Scientist: A leucine on a helix of the target meets both antibody chains. The target is the ubiquitin-like domain of zebrafish protein DDI1 homolog 2.

Its sequence is: MLLTVFCAPRDRSETTFALDVSPELELRDFLALCELESGIPAGEIQIIYAEQPLQDPTRALGNYGLKDGDVLVLRQAERLR

The starting antibody Fv is: VH: EVQLVQSGAEVKKPGASVKVSCKASGYTFTDYYMYWVRQAPGQGLEWIGEIYPPDGTTNFNEKFKSRATLTVDTSTSTAYLELSSLRSEDTAVYYCARLKGDSYWGQGTLVTVSS VL: DIQMTQSPSSLSASVGDRVTITCKASQNIHSLLAWFQQKPGKAPKGLIRSASRLESGVPSRFSGSGSGTDFTLTISSLQPEDFATYYCQQFSIGSKTFGQGTKVEIK

Structure prediction before any mutation:
């Protein structure tokens, strides 16, 4: 499935990228792809779909209800002090 | 523009240590992993390890884990590789690199280990 | 550790030729793969990330494809400046191993 990711980094301009992934892909592997694509460390990435964060790293993207053509927001979480 | 500028060439004896610096500019140093890669003469690229500057989290190639130390100084946006117990086979060009997102490489630092 | 095997080790081609280089992973790495170009005496330069994404400023004659274990770098029309050694690197959790490289020589 082809997903569009609106990337909202903490300290950089917003960007947009597409990823073509299997619905079977687990969230943790999707975060690794997002990191490789954007440079944002996976541990600081929140993926927002339908205004809800995806939180279970072992859950497949299709089990979150993601489908071809869906749009996600990638938000960079604040660094702990 | 992103730049990674490394320290100059080093000549070392077997058993010594070397510390290579890599000063980053043109991007937020604390937002990206820094990678260290080496290349022996006539050979391919070999991953040494990586460090995440904000918290110092590291991963190493097991081959180097006992002898390599990766550190950063976030106040100067500088990464360091220290390699101890040097052998002649450690003669190589050592690179720092930012490898996620668009990639950027330092110019390389030749370390020569000879008796 | 994940082993990365490139093929061929070297090749010779003419300007204008289509060149294909392959990289095989010893286990599934999804699309966690990048391609780099290195000219003699120079630092490597990034070409492709995430198996198929061109880095900024990379000419469109370069393309990447594949997922899982089998990956391909293609140069659609080889140019004189493409004389170099090409490396793949995998970015799975843990080690970040390189392929052994493919030297491309222009006839």

Colleague: That leucine is target L36. Numbering is sequential along each chain, without an antibody scheme. All structures and outcomes here are computed rather than measured, so real binding may differ.

Scientist: The first trial is light S50D, replacing a serine that hydrogen-bonds to target E37. What happens?

Colleague: It is a large predicted loss against the starting design, our reference until something beats it. No reliable pose emerges. Aspartate probably repels the glutamate that the serine bonds to.

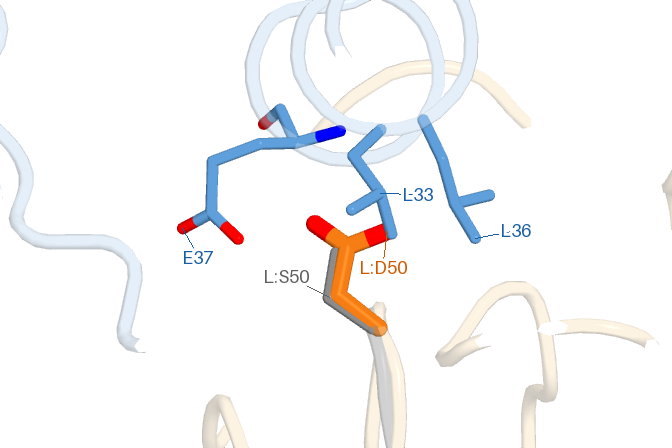
Light S50D is overlaid near target L33, L36 and E37, with the old side chain gray, the new one orange and target residues blue. In every panel, a dashed line is a polar contact in that particular model; some don't hold up in repeat predictions, and the text doesn't count them.

Scientist: What about heavy D31S? The aspartate forms salt bridges with target R10 and R79 but lies near target D11.

Colleague: Predicted binding is essentially unchanged, so the reference stays. Serine hydrogen-bonds to target D11, while heavy T30 and P54 lose contact with target R79. Relief from repulsion may offset the lost attractions.

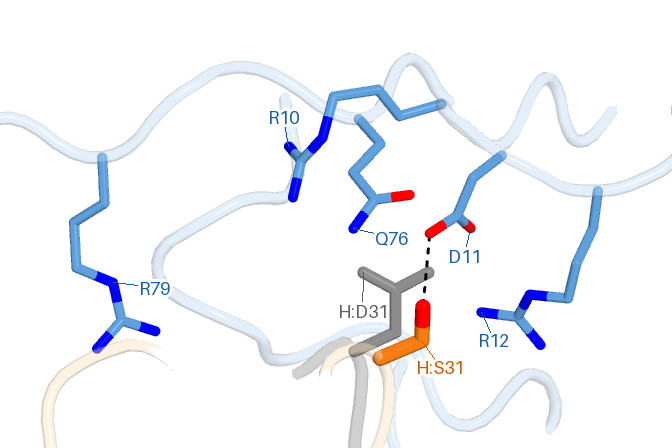
Heavy D31S is shown with target R10, D11, R12 and R79.

Scientist: And light L33D + F91Y? Light L33 only grazes target L36, while light F91 rests against it.

Colleague: The pair scores far below the reference, with no dependable pose. Added polarity near a hydrophobic contact could be costly, but neither replacement can be blamed individually.

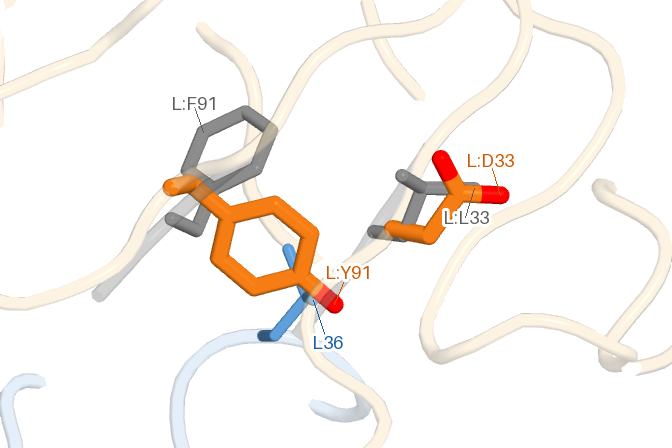
Light L33D + F91Y is overlaid beside target L36.

Scientist: Light R53 lies against target E37, forms a salt bridge with it and hydrogen-bonds to the backbone of target A18. How does light R53M fare?

Colleague: Predicted binding is sharply reduced, and the placement is uncertain. Methionine can replace neither polar interaction, which likely explains the drop.

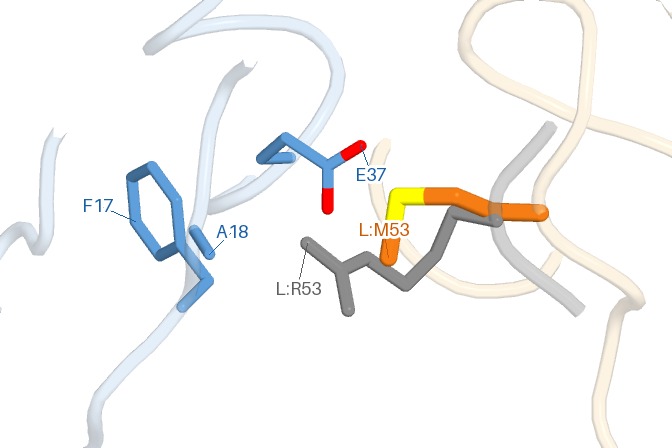
Light R53M appears with target F17, A18 and E37.

Scientist: Heavy G101, in CDR-H3, makes a backbone-to-backbone hydrogen bond with target L36. What does heavy G101T do?

Colleague: It comes out far behind in the prediction, without a convincing pose. Such a close backbone approach may leave no room for a branched side chain.

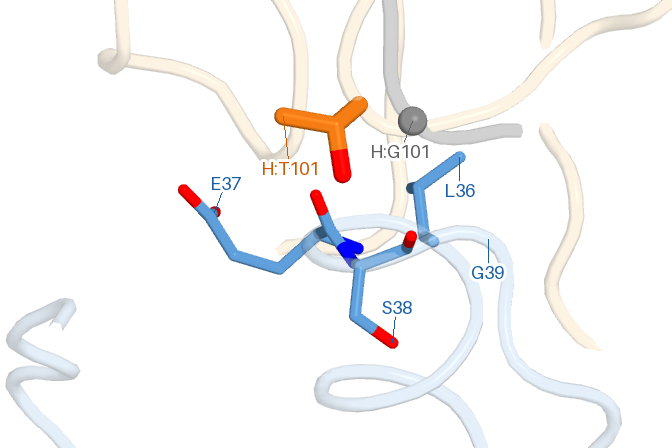
Heavy G101T is superimposed near target L36, E37, S38 and G39.

Scientist: What if light S50W replaces the serine bonded to target E37?

Colleague: That brings a large predicted loss and no settled pose. Tryptophan is probably too bulky. Together with the aspartate result, this suggests a place for something small and neutral.

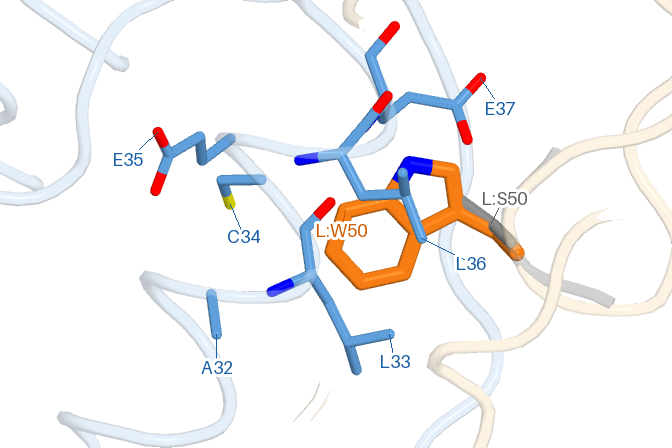
Light S50W is overlaid along target A32 through E37.

Scientist: How about heavy G101H + light L33W? The glycine bonds to the backbone of target L36, and the leucine just brushes that residue.

Colleague: They score far below the reference, and the complex is poorly defined. Both add bulk, so crowding is plausible, though their effects cannot be separated.

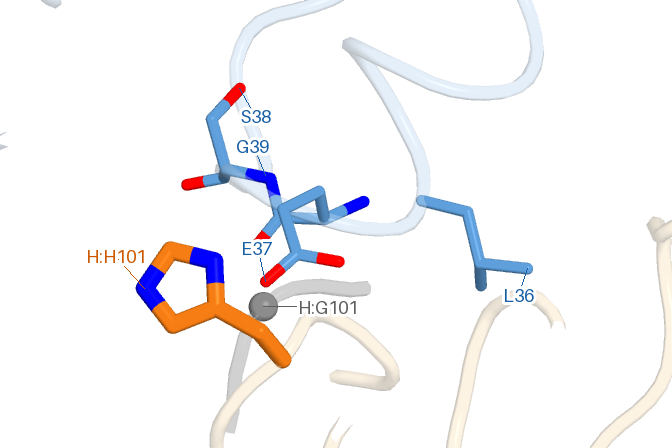
Heavy G101H is overlaid beside target L36 through G39.

Scientist: Consider heavy P54D + light R49K. The proline touches target R79. The framework arginine meets target E37 through packing, a salt bridge and a hydrogen bond to its backbone.

Colleague: Predicted binding is improved, and this becomes the reference. Heavy D54 forms a salt bridge with target R79, despite sitting near target E44. Light K49 leans on target L36 instead of E37, and light R53 loses its bond to target A18. The new charge pair may help, but either replacement could be responsible.

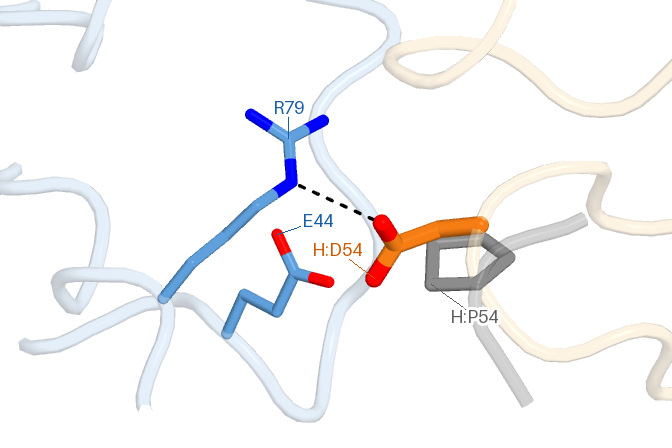
Heavy P54D is shown with target E44 and R79.

Scientist: Heavy Y33 rests on target P41. What comes of heavy Y33K?

Colleague: It falls far behind the new reference in the prediction. There is no trustworthy pose, so the contacts offer no explanation.

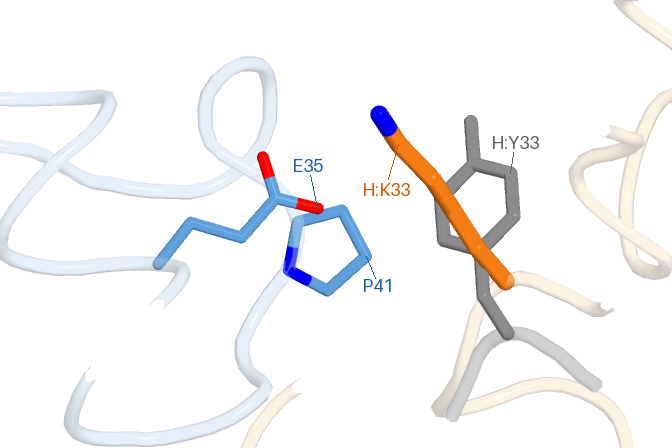
Heavy Y33K appears with target E35 and P41.

Scientist: And light L32Y? That leucine nestles against target A32, L33 and L36.

Colleague: Predicted binding is greatly reduced, with no clear placement. This hydrophobic helix face may not accommodate a larger, rigid ring.

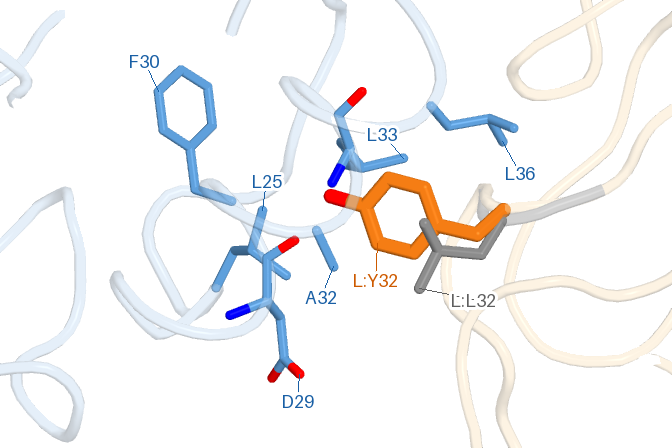
Light L32Y is superimposed near target D29, A32, L33 and L36.

Scientist: Heavy Y52 contacts target P41 and E44, hydrogen-bonding to the latter. How does heavy Y52R compare?

Colleague: It is a large predicted loss. Arginine forms a salt bridge with target E44, but the pose shifts, and neither it nor heavy Y33 lies against target P41. The charge pair apparently cannot make up for that packing.

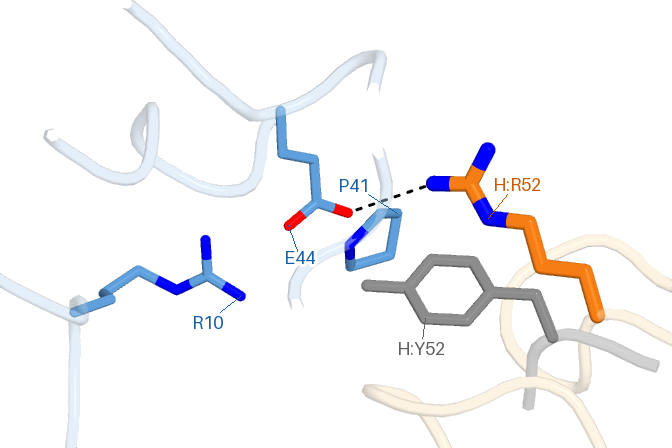
Heavy Y52R is shown with target R10, P41 and E44.

Scientist: What about light L32M, at the leucine touching target A32, L33 and L36?

Colleague: It scores far below the reference. Methionine touches target D29, A32 and L33 but gives up L36. Given the tyrosine result too, leucine's compact, branched shape seems to matter beyond its hydrophobicity.

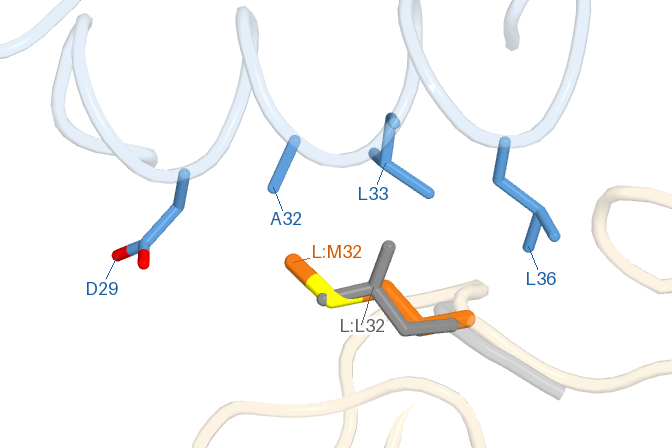
Light L32M appears with target D29, A32, L33 and L36.

Scientist: Heavy G101D puts an acid at the backbone contact with target L36. What is the result?

Colleague: A large predicted loss, with no credible pose. Every variant tried here fares similarly, suggesting that the loop needs glycine's small size or flexibility.

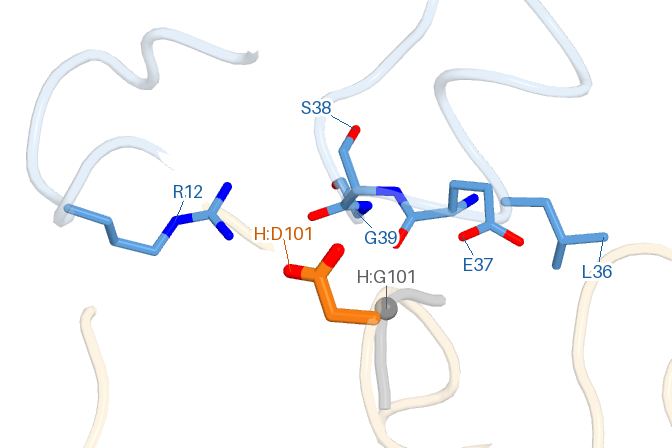
Heavy G101D is overlaid near target R12 and L36 through G39.

Scientist: Take heavy Y33R + Y52F. Both tyrosines touch target P41, and heavy Y52 also bonds to target E44.

Colleague: The pair scores about level with the reference and is not kept. Heavy F52 retains target P41 but loses E44. Heavy R33 gains a salt bridge with target E35, and heavy D54 gains one with target R81. These changes may balance out.

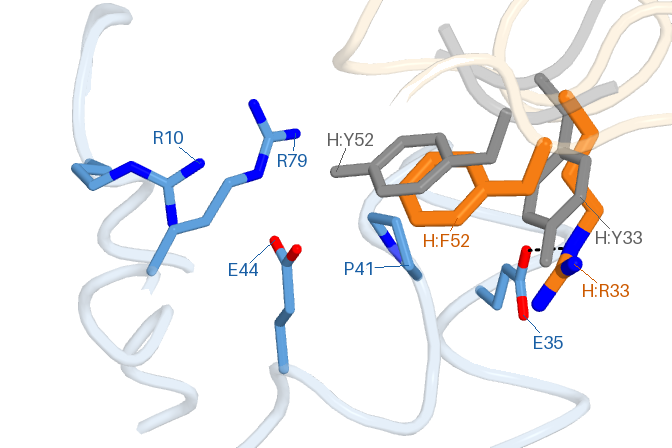
Heavy Y33R + Y52F is shown with target E35, P41, E44 and R79.

Scientist: Light S31 only skims target L33 and L36. What does light S31P do?

Colleague: Predicted binding is much reduced. Proline does settle against target L33, so the contacts do not explain the drop. It may constrain CDR-L1 unfavorably.

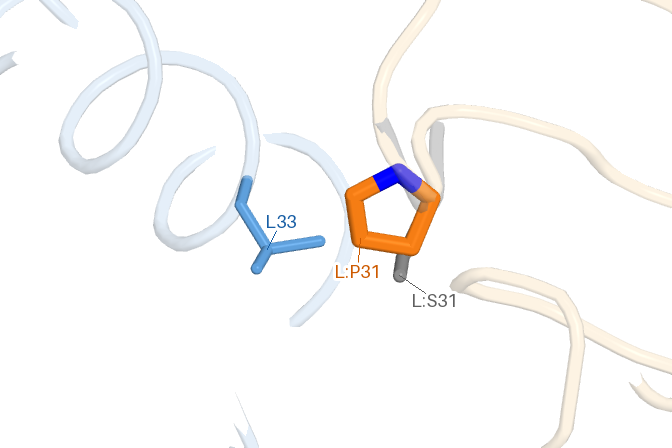
Light S31P appears beside target L33.

Scientist: And heavy Y33H, replacing a ring that rests on target P41?

Colleague: It comes out ahead in the prediction and becomes the reference. Histidine merely grazes target E35. Heavy T30 and D31 lose their bonds to target R79, and heavy Y52 loses its hydrogen bond to target E44. These contacts do not account for the gain.

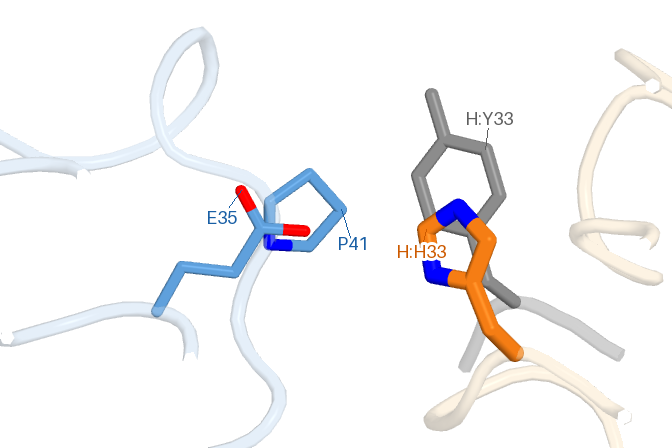
Heavy Y33H is shown with target E35 and P41.

Scientist: Heavy Y32 lies against target R12 and G39 and hydrogen-bonds to that arginine. How does heavy Y32W fare?

Colleague: It gives a predicted gain and is carried forward. Tryptophan drops the hydrogen bond but covers target R12, S38 and G39, so its broader ring probably fits this surface better. Light K49 also reaches target E37, and heavy D54 is no longer close to target E44.

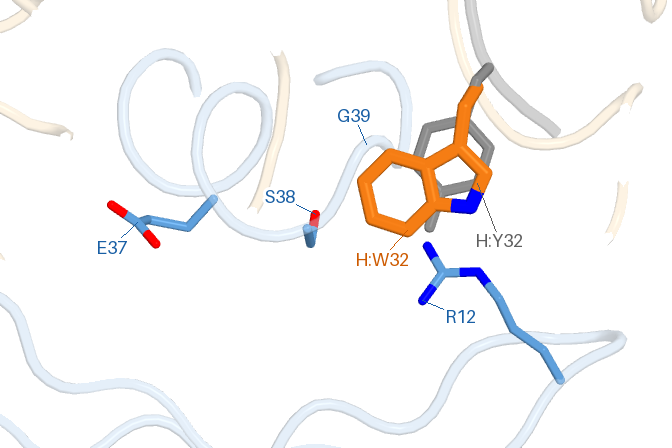
Heavy Y32W appears with target R12, E37, S38 and G39.

Scientist: Which design is best overall?

Colleague: The one carrying heavy Y32W + Y33H + P54D and light R49K. It scores far above the start, and its interface is predicted with confidence.

Its sequences are: VH: EVQLVQSGAEVKKPGASVKVSCKASGYTFTDWHMYWVRQAPGQGLEWIGEIYPDDGTTNFNEKFKSRATLTVDTSTSTAYLELSSLRSEDTAVYYCARLKGDSYWGQGTLVTVSS VL: DIQMTQSPSSLSASVGDRVTITCKASQNIHSLLAWFQQKPGKAPKGLIKSASRLESGVPSRFSGSGSGTDFTLTISSLQPEDFATYYCQQFSIGSKTFGQGTKVEIK

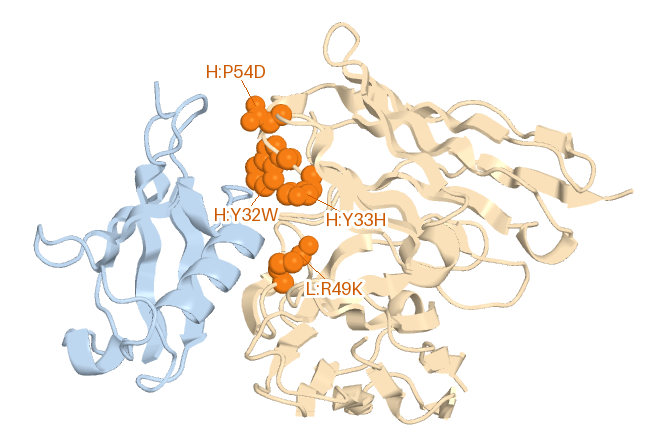
The final complex shows the target in pale blue, the binder in pale orange and the replaced side chains as orange spheres.

Scientist: So what does this target want from a binder?

Colleague: The predictions favor a close hydrophobic fit around target L36, with leucine at light 32, phenylalanine at light 91 and glycine at heavy 101 for the backbone bond. Target E37 is best served by the small, polar light S50 and the positive light R53. Heavy K100 pairs with target E35 and light H30 with target D29, though neither is varied.

Farther out, they favor a broad ring at heavy 32 against target R12, histidine at heavy 33, and probably an aromatic at heavy 52 against target P41. An acid at heavy 54 facing target R79 is supported only together with light K49.

They disfavor acid or bulk at light 50, side chains at heavy 101, tyrosine or methionine at light 32, proline at light 31, lysine at heavy 33, and trading the ring at heavy 52 for a salt bridge.